User: What surface does this antibody Fv cover on its target, a HEPN domain-containing protein from the DPANN group?

Target: MNTELMNWEQCKEEFIREVHVDYDKVRSILKMCAVRLRVLEQIQLDDETASIIAEDYYEIVKEYLTALMLTNGLKSSNHECLVSFFNQKYSDKDYEVKLLYELKKVRNRISYEGFFVDKSYVQRNKLEWQHIIELLDKEIKEKLKSN

Starting antibody: VH: QVQLQESGPGLVKPSETLSLTCTVSGGSISTSGLYWGWIRQPPGKGLEWIGSIDSSGSTNYNPSLKSRVTISVDTSKNQFSLKMNSMTAADTAVYYCARARHYRDEDGLVSKSLVFDYWGQGTLVTVSS VL: QSALTQPPSVSGAPGQRVAISCTGSSAVLPGKGNLHWYQQLPRTAPKLLIYGTSKRRSGVPDRFSGSQSGTSASLVITGLQPEDEADYFCQSWDKNLNSQVFGTGTKVTVL

Modelled complex:
Amino acid sequence: MNTELMNWEQCKEEFIREVHVDYDKVRSILKMCAVRLRVLEQIQLDDETASIIAEDYYEIVKEYLTALMLTNGLKSSNHECLVSFFNQKYSDKDYEVKLLYELKKVRNRISYEGFFVDKSYVQRNKLEWQHIIELLDKEIKEKLKSN
Amino acid sequence: QVQLQESGPGLVKPSETLSLTCTVSGGSISTSGLYWGWIRQPPGKGLEWIGSIDSSGSTNYNPSLKSRVTISVDTSKNQFSLKMNSMTAADTAVYYCARARHYRDEDGLVSKSLVFDYWGQGTLVTVSS
Amino acid sequence: QSALTQPPSVSGAPGQRVAISCTGSSAVLPGKGNLHWYQQLPRTAPKLLIYGTSKRRSGVPDRFSGSQSGTSASLVITGLQPEDEADYFCQSWDKNLNSQVFGTGTKVTVL
């Protein structure tokens, strides 16, 4: 897998800080993500809504990654470092790291680079984005059970 | 092969409405993913996009012209048309119709800029008394 | 005026290299892939030359190449030929106007 991720050591030096673990805040983030996901899944997918849907999946994934990092007493000022954190934490999830990186890249291209996605793009990728959300939700909930 | 041909009057009086038609042959105007546009060029000057219409009838216009421009499609005749109100001498130009599509990159993302891949020959419209 | 600026003219002798710049703000030259180039021979309609910043239309000689770095794009013609004498226009999408925009145009003269 070819990733252009900032390595975790650089992230720690430049963008990561230690914070007190607030498990109630983590639970609040998960509750809001579940609501956002339910609303998102009610939007009819077509060529007009496809880019909004892709961006919204990214925002939900970003919030899940933020919550995961918070359960480890860390906070990031940089979105790429959220992916780098996941990469260093899960040595057997190279496929999921690639999906996370590509979703971040797609959001940047839609938001800043004059691009959009169509219905078929979302159809091809939606299940993989849902897989990532389910994985992150499971991992965070396991941390919450222990605390 | 797709061909486009403009037709309409070559002379329009000031304050009147220009009406041009583009006839499409060798392809269907109803094809999904295609756009049909009008571009003009004053003599000796550059190109100015007027607007475009897609197969669903959705239009997008140059904001500087939007208040006086209408683009429409007639699928039964395989044609699309331009109407431009309140013509003045500044509107004297060669008017081109063109087919367009979006560029799709290797990652499957679609650029918002249109690629105008087939052009008509153009028709000179002079605005004069 | 136009959000995409080109030099009014460039010239070169046969066989030489000429470059045509196309510059604008990030609103009209965001990421690569949004810029296209058209060649307009005298008294003819424009025709597509380069699309997606650097992709040549079928039938366009490989002496034509396009590139972009930041908010500056370039069309390069190597091995300049007499038939390359034409007007060249870049074109993109303007994010602020939600509008297709053509550059100011460049006349290439072959000496």
């Amino acid at each position: 897998m070819n990733t252009e991720l900032m390595n975790w050591e650089q992230c720690k030096e430049e963008f990561i800080r230690e914070v007190h673990v607030d498990y109630d805040k983590v639970r609040s983030i998960l509750k809001m993500c579940a609501v956002r996901l339910r609303v998102l899944e009610q939007i009819q997918l077509d060529d007009e809504t496809a880019s909004i849907i892709a961006e919204d999946y990214y925002e939900i994934v970003k919030e899940y990654l933020t919550a995961l990092m918070l359960t480890n007493g860390l906070k990031s000022s940089n979105h790429e470092c959220l992916v780098s954190f996941f990469n260093q934490k899960y040595s057997d999830k190279d496929y999921e790291v690639k999906l996370l990186y590509e979703l971040k890249k797609v959001r940047n291209r839609i938001s800043y680079e004059g691009f959009f996605v169509d219905k078929s793009y979302v159809q091809r990728n939606k299940l993989e984005w849902q897989h990532i959300i389910e994985l992150l939700d499971k991992e965070i909930k396991e941390k919450l059970k222990s605390n | 092969q797709v061909q486009l041909q403009e037709s309409g009057p070559g002379l329009v009086k000031p304050s009147e409405t220009l009406s041009l038609t583009c006839t499409v042959s060798g392809g269907s105007i109803s094809t999904s993913g295609l756009y049909w546009g009008w571009i003009r060029q004053p003599p000796g000057k550059g190109l100015e996009w007027i607007g475009s219409i897609d197969s669903s009838g959705s239009t997008n216009y140059n904001p500087s012209l939007k208040s006086r421009v209408t683009i429409s499609v007639d699928t039964s005749k395989n044609q699309f048309s331009l109407k431009m109100n309140s013509m003045t001498a500044a509107d004297t130009a060669v008017y081109y119709c063109a087919r367009a599509r979006h560029y799709r990159d290797e990652d499957g993302l679609v650029s918002k800029s249109l690629v105008f891949d087939y052009w008509g020959q153009g028709t000179l419209v002079t605005v004069s008394s | 005026q136009s959000a995409l600026t080109q030099p009014p003219s460039v010239s070169g002798a046969p066989g030489q290299r000429v470059a045509i710049s196309c510059t604008g703000s990030s609103a009209v030259l965001p990421g690569k892939g949004n810029l296209h180039w058209y060649q307009q021979l005298p008294r003819t309609a424009p025709k597509l030359l380069i699309y997606g910043t650097s992709k040549r239309r079928s039938g366009v000689p490989d002496r034509f190449s396009g590139s972009q770095s930041g908010t500056s794009a370039s069309l390069v013609i190597t091995g300049l030929q007499p038939e390359d004498e034409a007007d060249y226009f870049c074109q993109s999408w303007d994010k602020n106007l939600n509008s297709q925009v053509f550059g100011t145009g460049t006349k290439v003269t072959v000496l």

Expert: It covers the target's loop from Glu113 to Asp118 and neighboring helical residues, mainly using heavy-chain CDR-H3. The patch is hydrophobic around Phe115 and Phe116, with charges at its edges. Numbering is sequential along each chain. All structures and binding outcomes here come from computer prediction, with nothing measured.

User: The first mutant changes heavy-chain Asp107 to Gly, Ser111 to Thr and Lys112 to Arg, plus light-chain Asn34 to Gly. What happens?

Expert: It is predicted to impair binding sharply, and no reliable pose emerges. The glycines remove side chains that held the target: Asp107 formed salt bridges with its Lys105 and Arg109, and Asn34 hydrogen-bonded to its Glu113 backbone. Those losses may matter, though the changes cannot be separated.

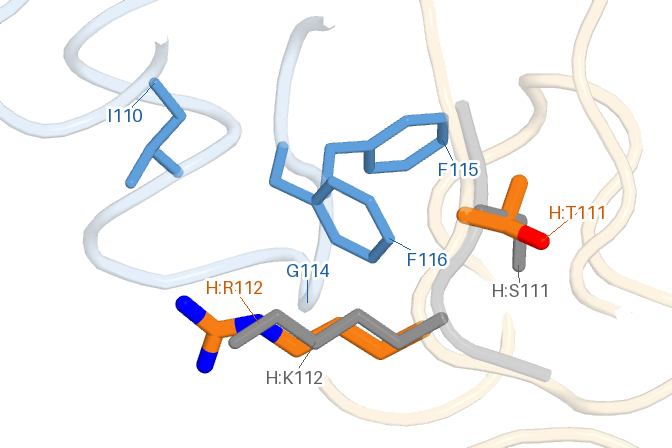
Heavy-chain Lys112 to Arg and Ser111 to Thr near target Gly114, Phe115 and Phe116, with old side chains gray, new ones orange and target residues blue. The close-ups each come from a single predicted structure, whose polar contacts are dashed; the text follows the consensus of the predictions, so the two can differ.

User: What about heavy-chain Leu109 to Ile and Val110 to Trp, with light-chain Lys95 to His?

Expert: Predicted binding is far weaker, with the placement uncertain. Leu109 lay against target Val106, Arg109, Phe115, Val117 and Tyr121, while Val110 paired backbones with target Phe116. Isoleucine's early branching or tryptophan's bulk may disturb that fit.

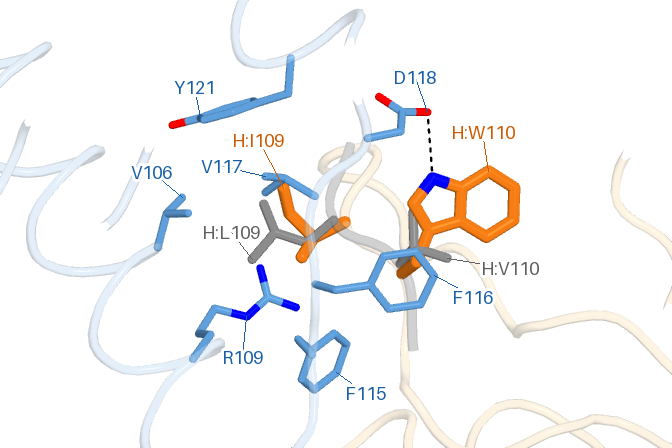
Heavy-chain Leu109 to Ile and Val110 to Trp near target Val106, Phe115 and Phe116.

User: And heavy-chain Arg104 to Leu and Gly108 to Lys, with light-chain Gly31 to Arg?

Expert: These are predicted to impair binding severely and yield no dependable pose. Leucine cannot keep Arg104's salt bridge to target Asp118. Both glycines only grazed the target, but their flexibility may help shape the antibody's loops.

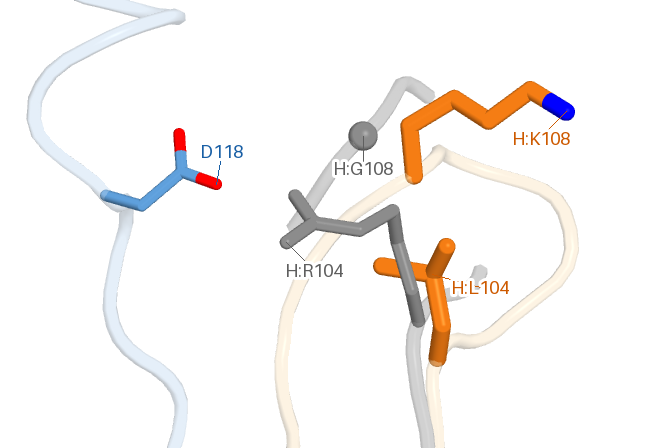
Heavy-chain Arg104 to Leu and Gly108 to Lys, shown with target Asp118.

User: How do heavy-chain Leu109 to Phe, Val110 to Ile and Lys112 to Arg fare?

Expert: They are predicted to improve binding, so this mutant becomes the incumbent. Phe109 meets the same target residues as leucine, perhaps filling the space better. Ile110 keeps the backbone bond to target Phe116 and also reaches Asp118, while Arg112 preserves the backbone bond to target Gly114. Better packing plausibly outweighs the loss of heavy-chain Asp107's bridge to target Arg109.

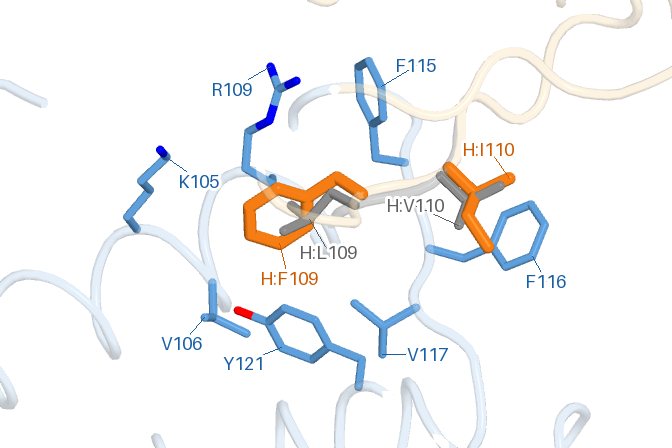
Heavy-chain Leu109 to Phe and Val110 to Ile near target Val106, Phe115 and Phe116.

User: From there, what of heavy-chain Ser58 to Arg, His102 to Tyr and Arg104 to Lys?

Expert: Predicted binding is essentially unchanged, and the incumbent stays. Arg58 gains a salt bridge to target Glu48, and Tyr102 rests on target Phe116 as histidine did. Lys104 keeps the bridge to target Asp118 but lies near the positive target Arg124, which may offset the gain.

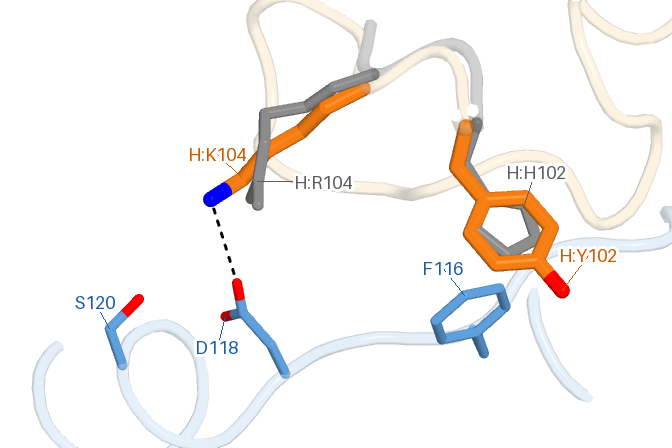
Heavy-chain Arg104 to Lys and His102 to Tyr near target Phe116 and Asp118.

User: Suppose heavy-chain Ser58 to Arg and Arg104 to Lys come with Asp105 to Gln instead?

Expert: That combination is predicted to improve binding and is carried forward. Arg58 and Lys104 bridge to target Glu48 and Asp118. Position 105 trades its salt bridge with target Arg109 for packing on Phe115, which heavy-chain Arg112 now also touches. Heavy-chain Asp107 loses its bridge to target Lys105. Comparison with the previous mutant points to Gln105, although keeping His102 could also matter.

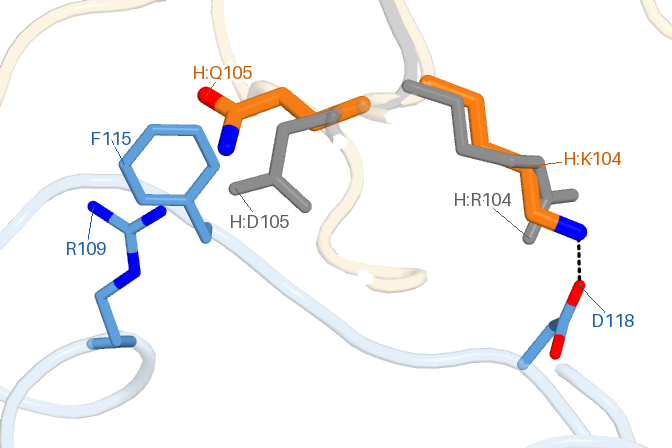
Heavy-chain Asp105 to Gln and Arg104 to Lys near target Arg109, Phe115 and Asp118.

User: What follows from heavy-chain His102 to Trp and Ile110 to Phe, with light-chain Gly31 to Arg?

Expert: Binding is predicted to suffer greatly. Trp102 still contacts target Phe116, Phe110 additionally reaches target Val117, and Arg31 bridges to target Glu113. Heavy-chain Arg112 slips off target Phe115 and light-chain Asn34 loses its bond to target Gly114, but the contacts hardly explain so large a drop.

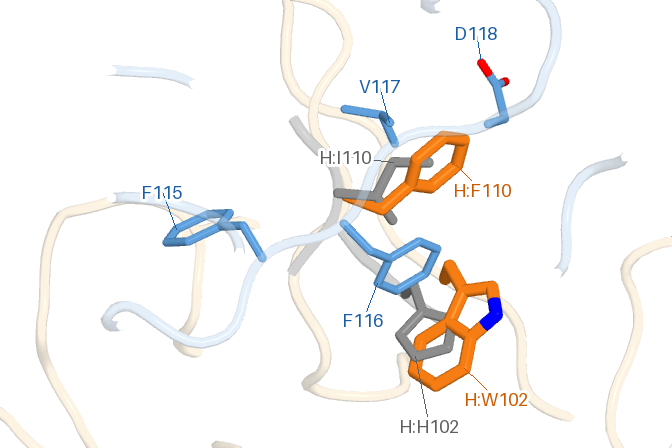
Heavy-chain Ile110 to Phe and His102 to Trp near target Phe116 and Val117.

User: Take heavy-chain Gly108 to Met, Ile110 to Phe and Arg112 to Asp, with light-chain Asn34 to Trp.

Expert: The prediction is for greatly impaired binding, without a trustworthy pose. Arg112 lay along target Gly114, Phe115 and Phe116, where a short, negative aspartate would probably pack poorly. The other changes add bulk, and Trp34 replaces an amide that bonded to the target's backbone.

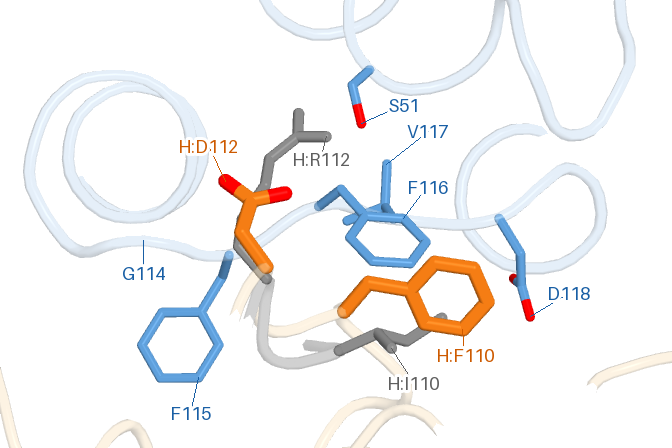
Heavy-chain Ile110 to Phe and Arg112 to Asp, laid onto the earlier design's pose near target Gly114, Phe115 and Phe116.

User: How about heavy-chain Leu34 to Asp, with light-chain Lys32 to Arg, Asn34 to His and Trp93 to Leu?

Expert: This mutant is predicted to improve binding and takes over as incumbent. Light-chain His34 keeps the hydrogen bond to target Glu113 and gives up the one to Gly114, but adds packing on Phe115. Leu93 mostly withdraws from target Gly114, and light-chain Lys95 settles against target Tyr112. Arg32 only brushes the target, and heavy-chain Asp34 has no lasting contact. Histidine's polar ring may suit this spot, though no change is isolated.

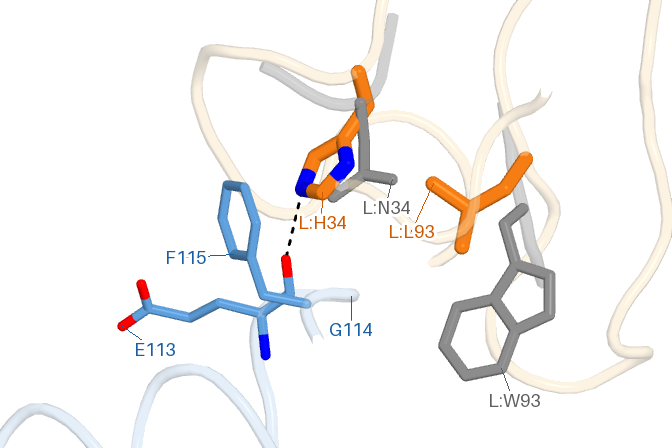
Light-chain Asn34 to His and Trp93 to Leu near target Glu113, Gly114 and Phe115.

User: What if heavy-chain Gln105 to Asp and Ile110 to Val accompany light-chain His34 to Gln?

Expert: Together they are predicted to impair binding heavily. Asp105 regains the bridge to target Arg109 but leaves Phe115, and Val110 no longer reaches target Asp118. Gln34 keeps histidine's contacts and adds a hydrogen bond, so lost packing seems the likelier cause.

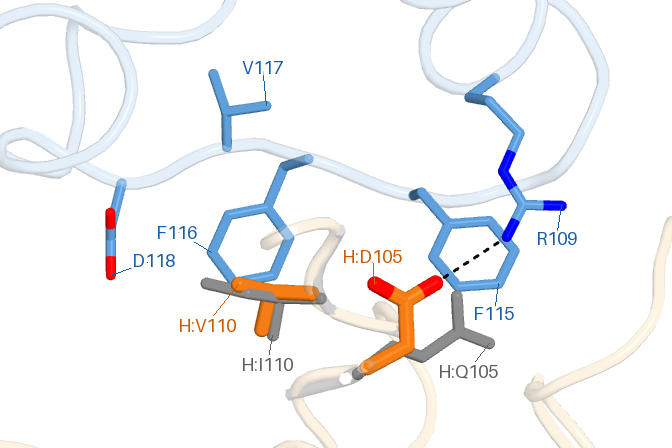
Heavy-chain Ile110 to Val and Gln105 to Asp near target Arg109, Phe115 and Asp118.

User: And heavy-chain Arg58 to Gln and Phe109 to Met, with light-chain His34 to Phe?

Expert: Computed binding falls steeply. Neutral Gln58 loses target Glu48, and Phe34 still packs but cannot hydrogen-bond to the target's Glu113 backbone. Met109 keeps phenylalanine's neighbors, which suggests the polar losses matter, even though heavy-chain Asp107 bridges to target Arg109 again.

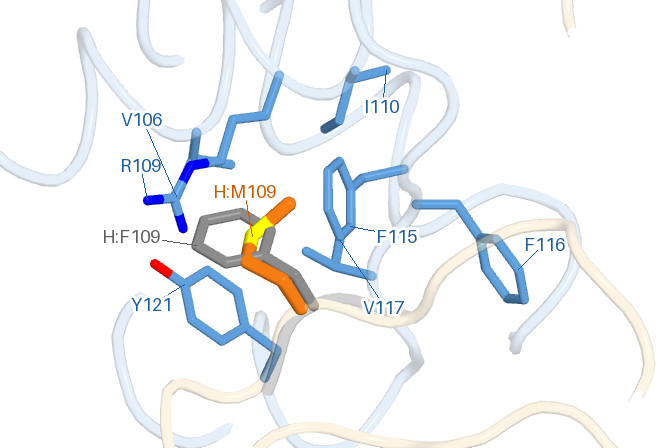
Heavy-chain Phe109 to Met near target Val106, Arg109, Phe115 and Val117.

User: What do heavy-chain Asp107 to Gly and Ile110 to Val do alongside light-chain His34 to Phe?

Expert: They are predicted to impair binding badly, leaving the pose unresolved. Valine shortens the side chain that reached target Asp118, and phenylalanine lacks a donor for the target's Glu113 backbone. Asp107 made little contact by now, but glycine might loosen its loop.

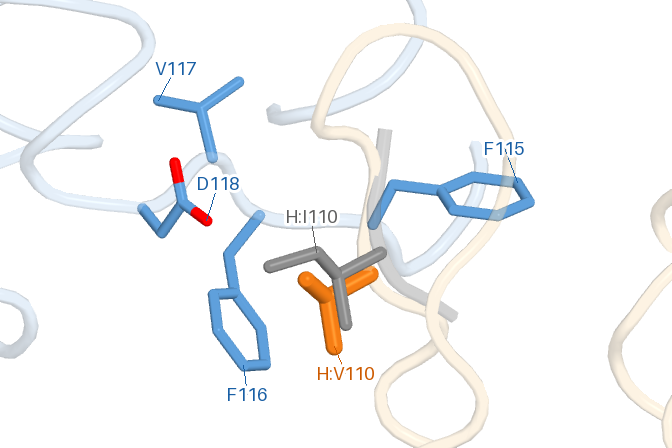
Heavy-chain Ile110 to Val near target Phe116 and Asp118.

User: Consider heavy-chain Gln105 to Val and Ile110 to Leu, with light-chain His34 to Met and Lys95 to Tyr.

Expert: Much poorer binding is predicted. Val105 stays on target Phe115, but Leu110 loses target Asp118, as does heavy-chain Lys104. Met34 drops the bond to target Glu113, and Tyr95 only skims target Tyr112. New backbone hydrogen bonds from heavy-chain Asp107 and Gly108 apparently fail to compensate.

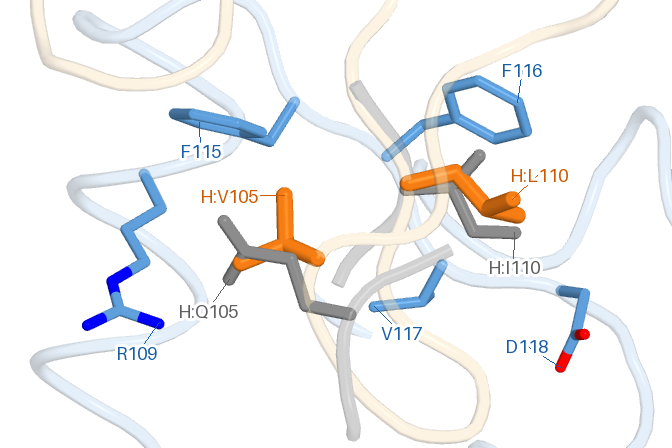
Heavy-chain Ile110 to Leu and Gln105 to Val near target Phe115, Phe116 and Asp118.

User: What about heavy-chain Asp107 to Asn, with light-chain Leu93 to Ile and Lys95 to Tyr?

Expert: These are predicted to impair binding by a wide margin, which the contacts leave unexplained. Asn107 remains peripheral, and Ile93 loses only a faint touch on target Gly114. Tyr95 keeps the packing on target Tyr112, adds a hydrogen bond to its backbone and reaches Gly114.

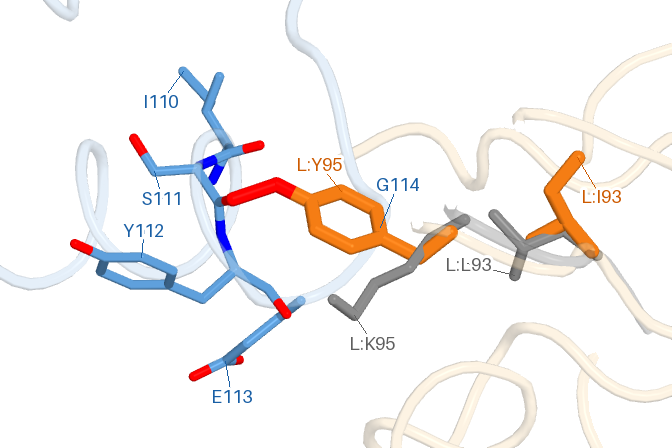
Light-chain Lys95 to Tyr and Leu93 to Ile near target Tyr112 and Gly114.

User: And heavy-chain Arg58 to Lys, Gly108 to Asp and Arg112 to Gln, with light-chain Lys95 to Phe?

Expert: Predicted binding is far worse, and the antibody docks differently. Positions 58, 112 and 95 lose their hold on target Glu48, Gly114 and Tyr112, respectively. Asp108 bridges to target Lys104 but sits near the like-charged target Glu80. With the whole pose shifted, no single change can be blamed.

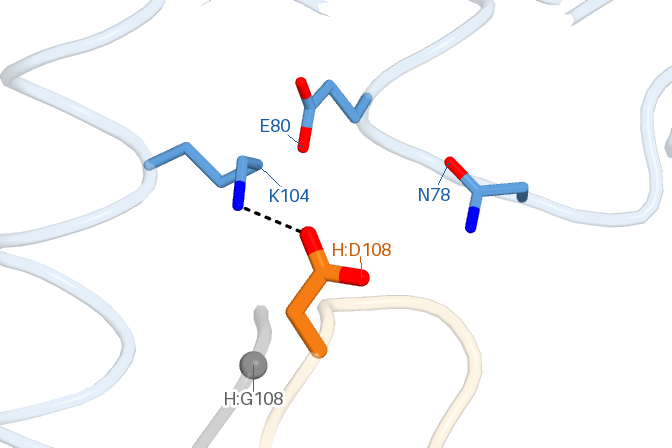
Heavy-chain Gly108 to Asp near target Glu80 and Lys104, with the old binder laid onto the new pose.

User: Which design is best overall?

Expert: The incumbent, predicted to bind far better than the start, with a confidently modelled interface. It carries heavy-chain Asp34, Arg58, Lys104, Gln105, Phe109, Ile110 and Arg112, and light-chain Arg32, His34 and Leu93.

Final antibody: VH: QVQLQESGPGLVKPSETLSLTCTVSGGSISTSGDYWGWIRQPPGKGLEWIGSIDSSGRTNYNPSLKSRVTISVDTSKNQFSLKMNSMTAADTAVYYCARARHYKQEDGFISRSLVFDYWGQGTLVTVSS VL: QSALTQPPSVSGAPGQRVAISCTGSSAVLPGRGHLHWYQQLPRTAPKLLIYGTSKRRSGVPDRFSGSQSGTSASLVITGLQPEDEADYFCQSLDKNLNSQVFGTGTKVTVL

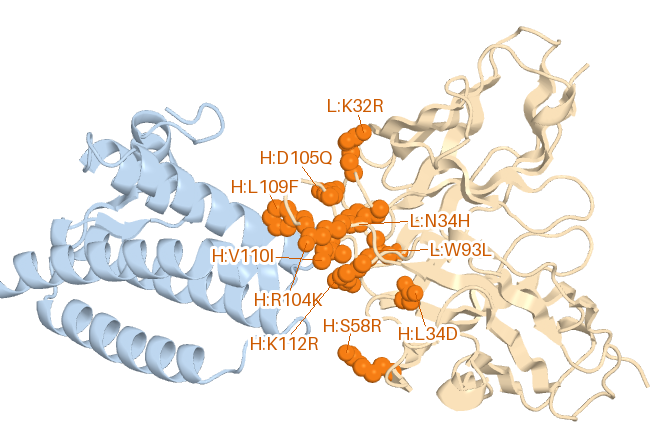
The final complex, with the target pale blue, the antibody pale orange and side chains that differ from the start as orange spheres.

User: So what does this target want from a binder?

Expert: The predictions favor backbone pairing with its loop, surrounded by close packing. Heavy-chain 110 and 112 make those backbone bonds, to target Phe116 and Gly114, with medium-sized, branched Ile at 110 and long Arg at 112. Heavy-chain 109 suits Phe against the hydrophobic patch, while His102 covers target Phe116 and neutral Gln105 covers Phe115.

At the edges, they favor positive side chains: heavy-chain Arg58 for target Glu48 and Lys104 for target Asp118. Light-chain 34 suits His, which both packs and hydrogen-bonds, and light-chain Lys95 lies against target Tyr112.

Because changes came in groups, the cautions are inferences. Avoid aromatics at heavy-chain 110, nonpolar residues at light-chain 34, and replacing heavy-chain Asp107, heavy-chain Gly108, light-chain Gly31 or light-chain Lys95. An added salt bridge or hydrogen bond is no guarantee of better predicted binding.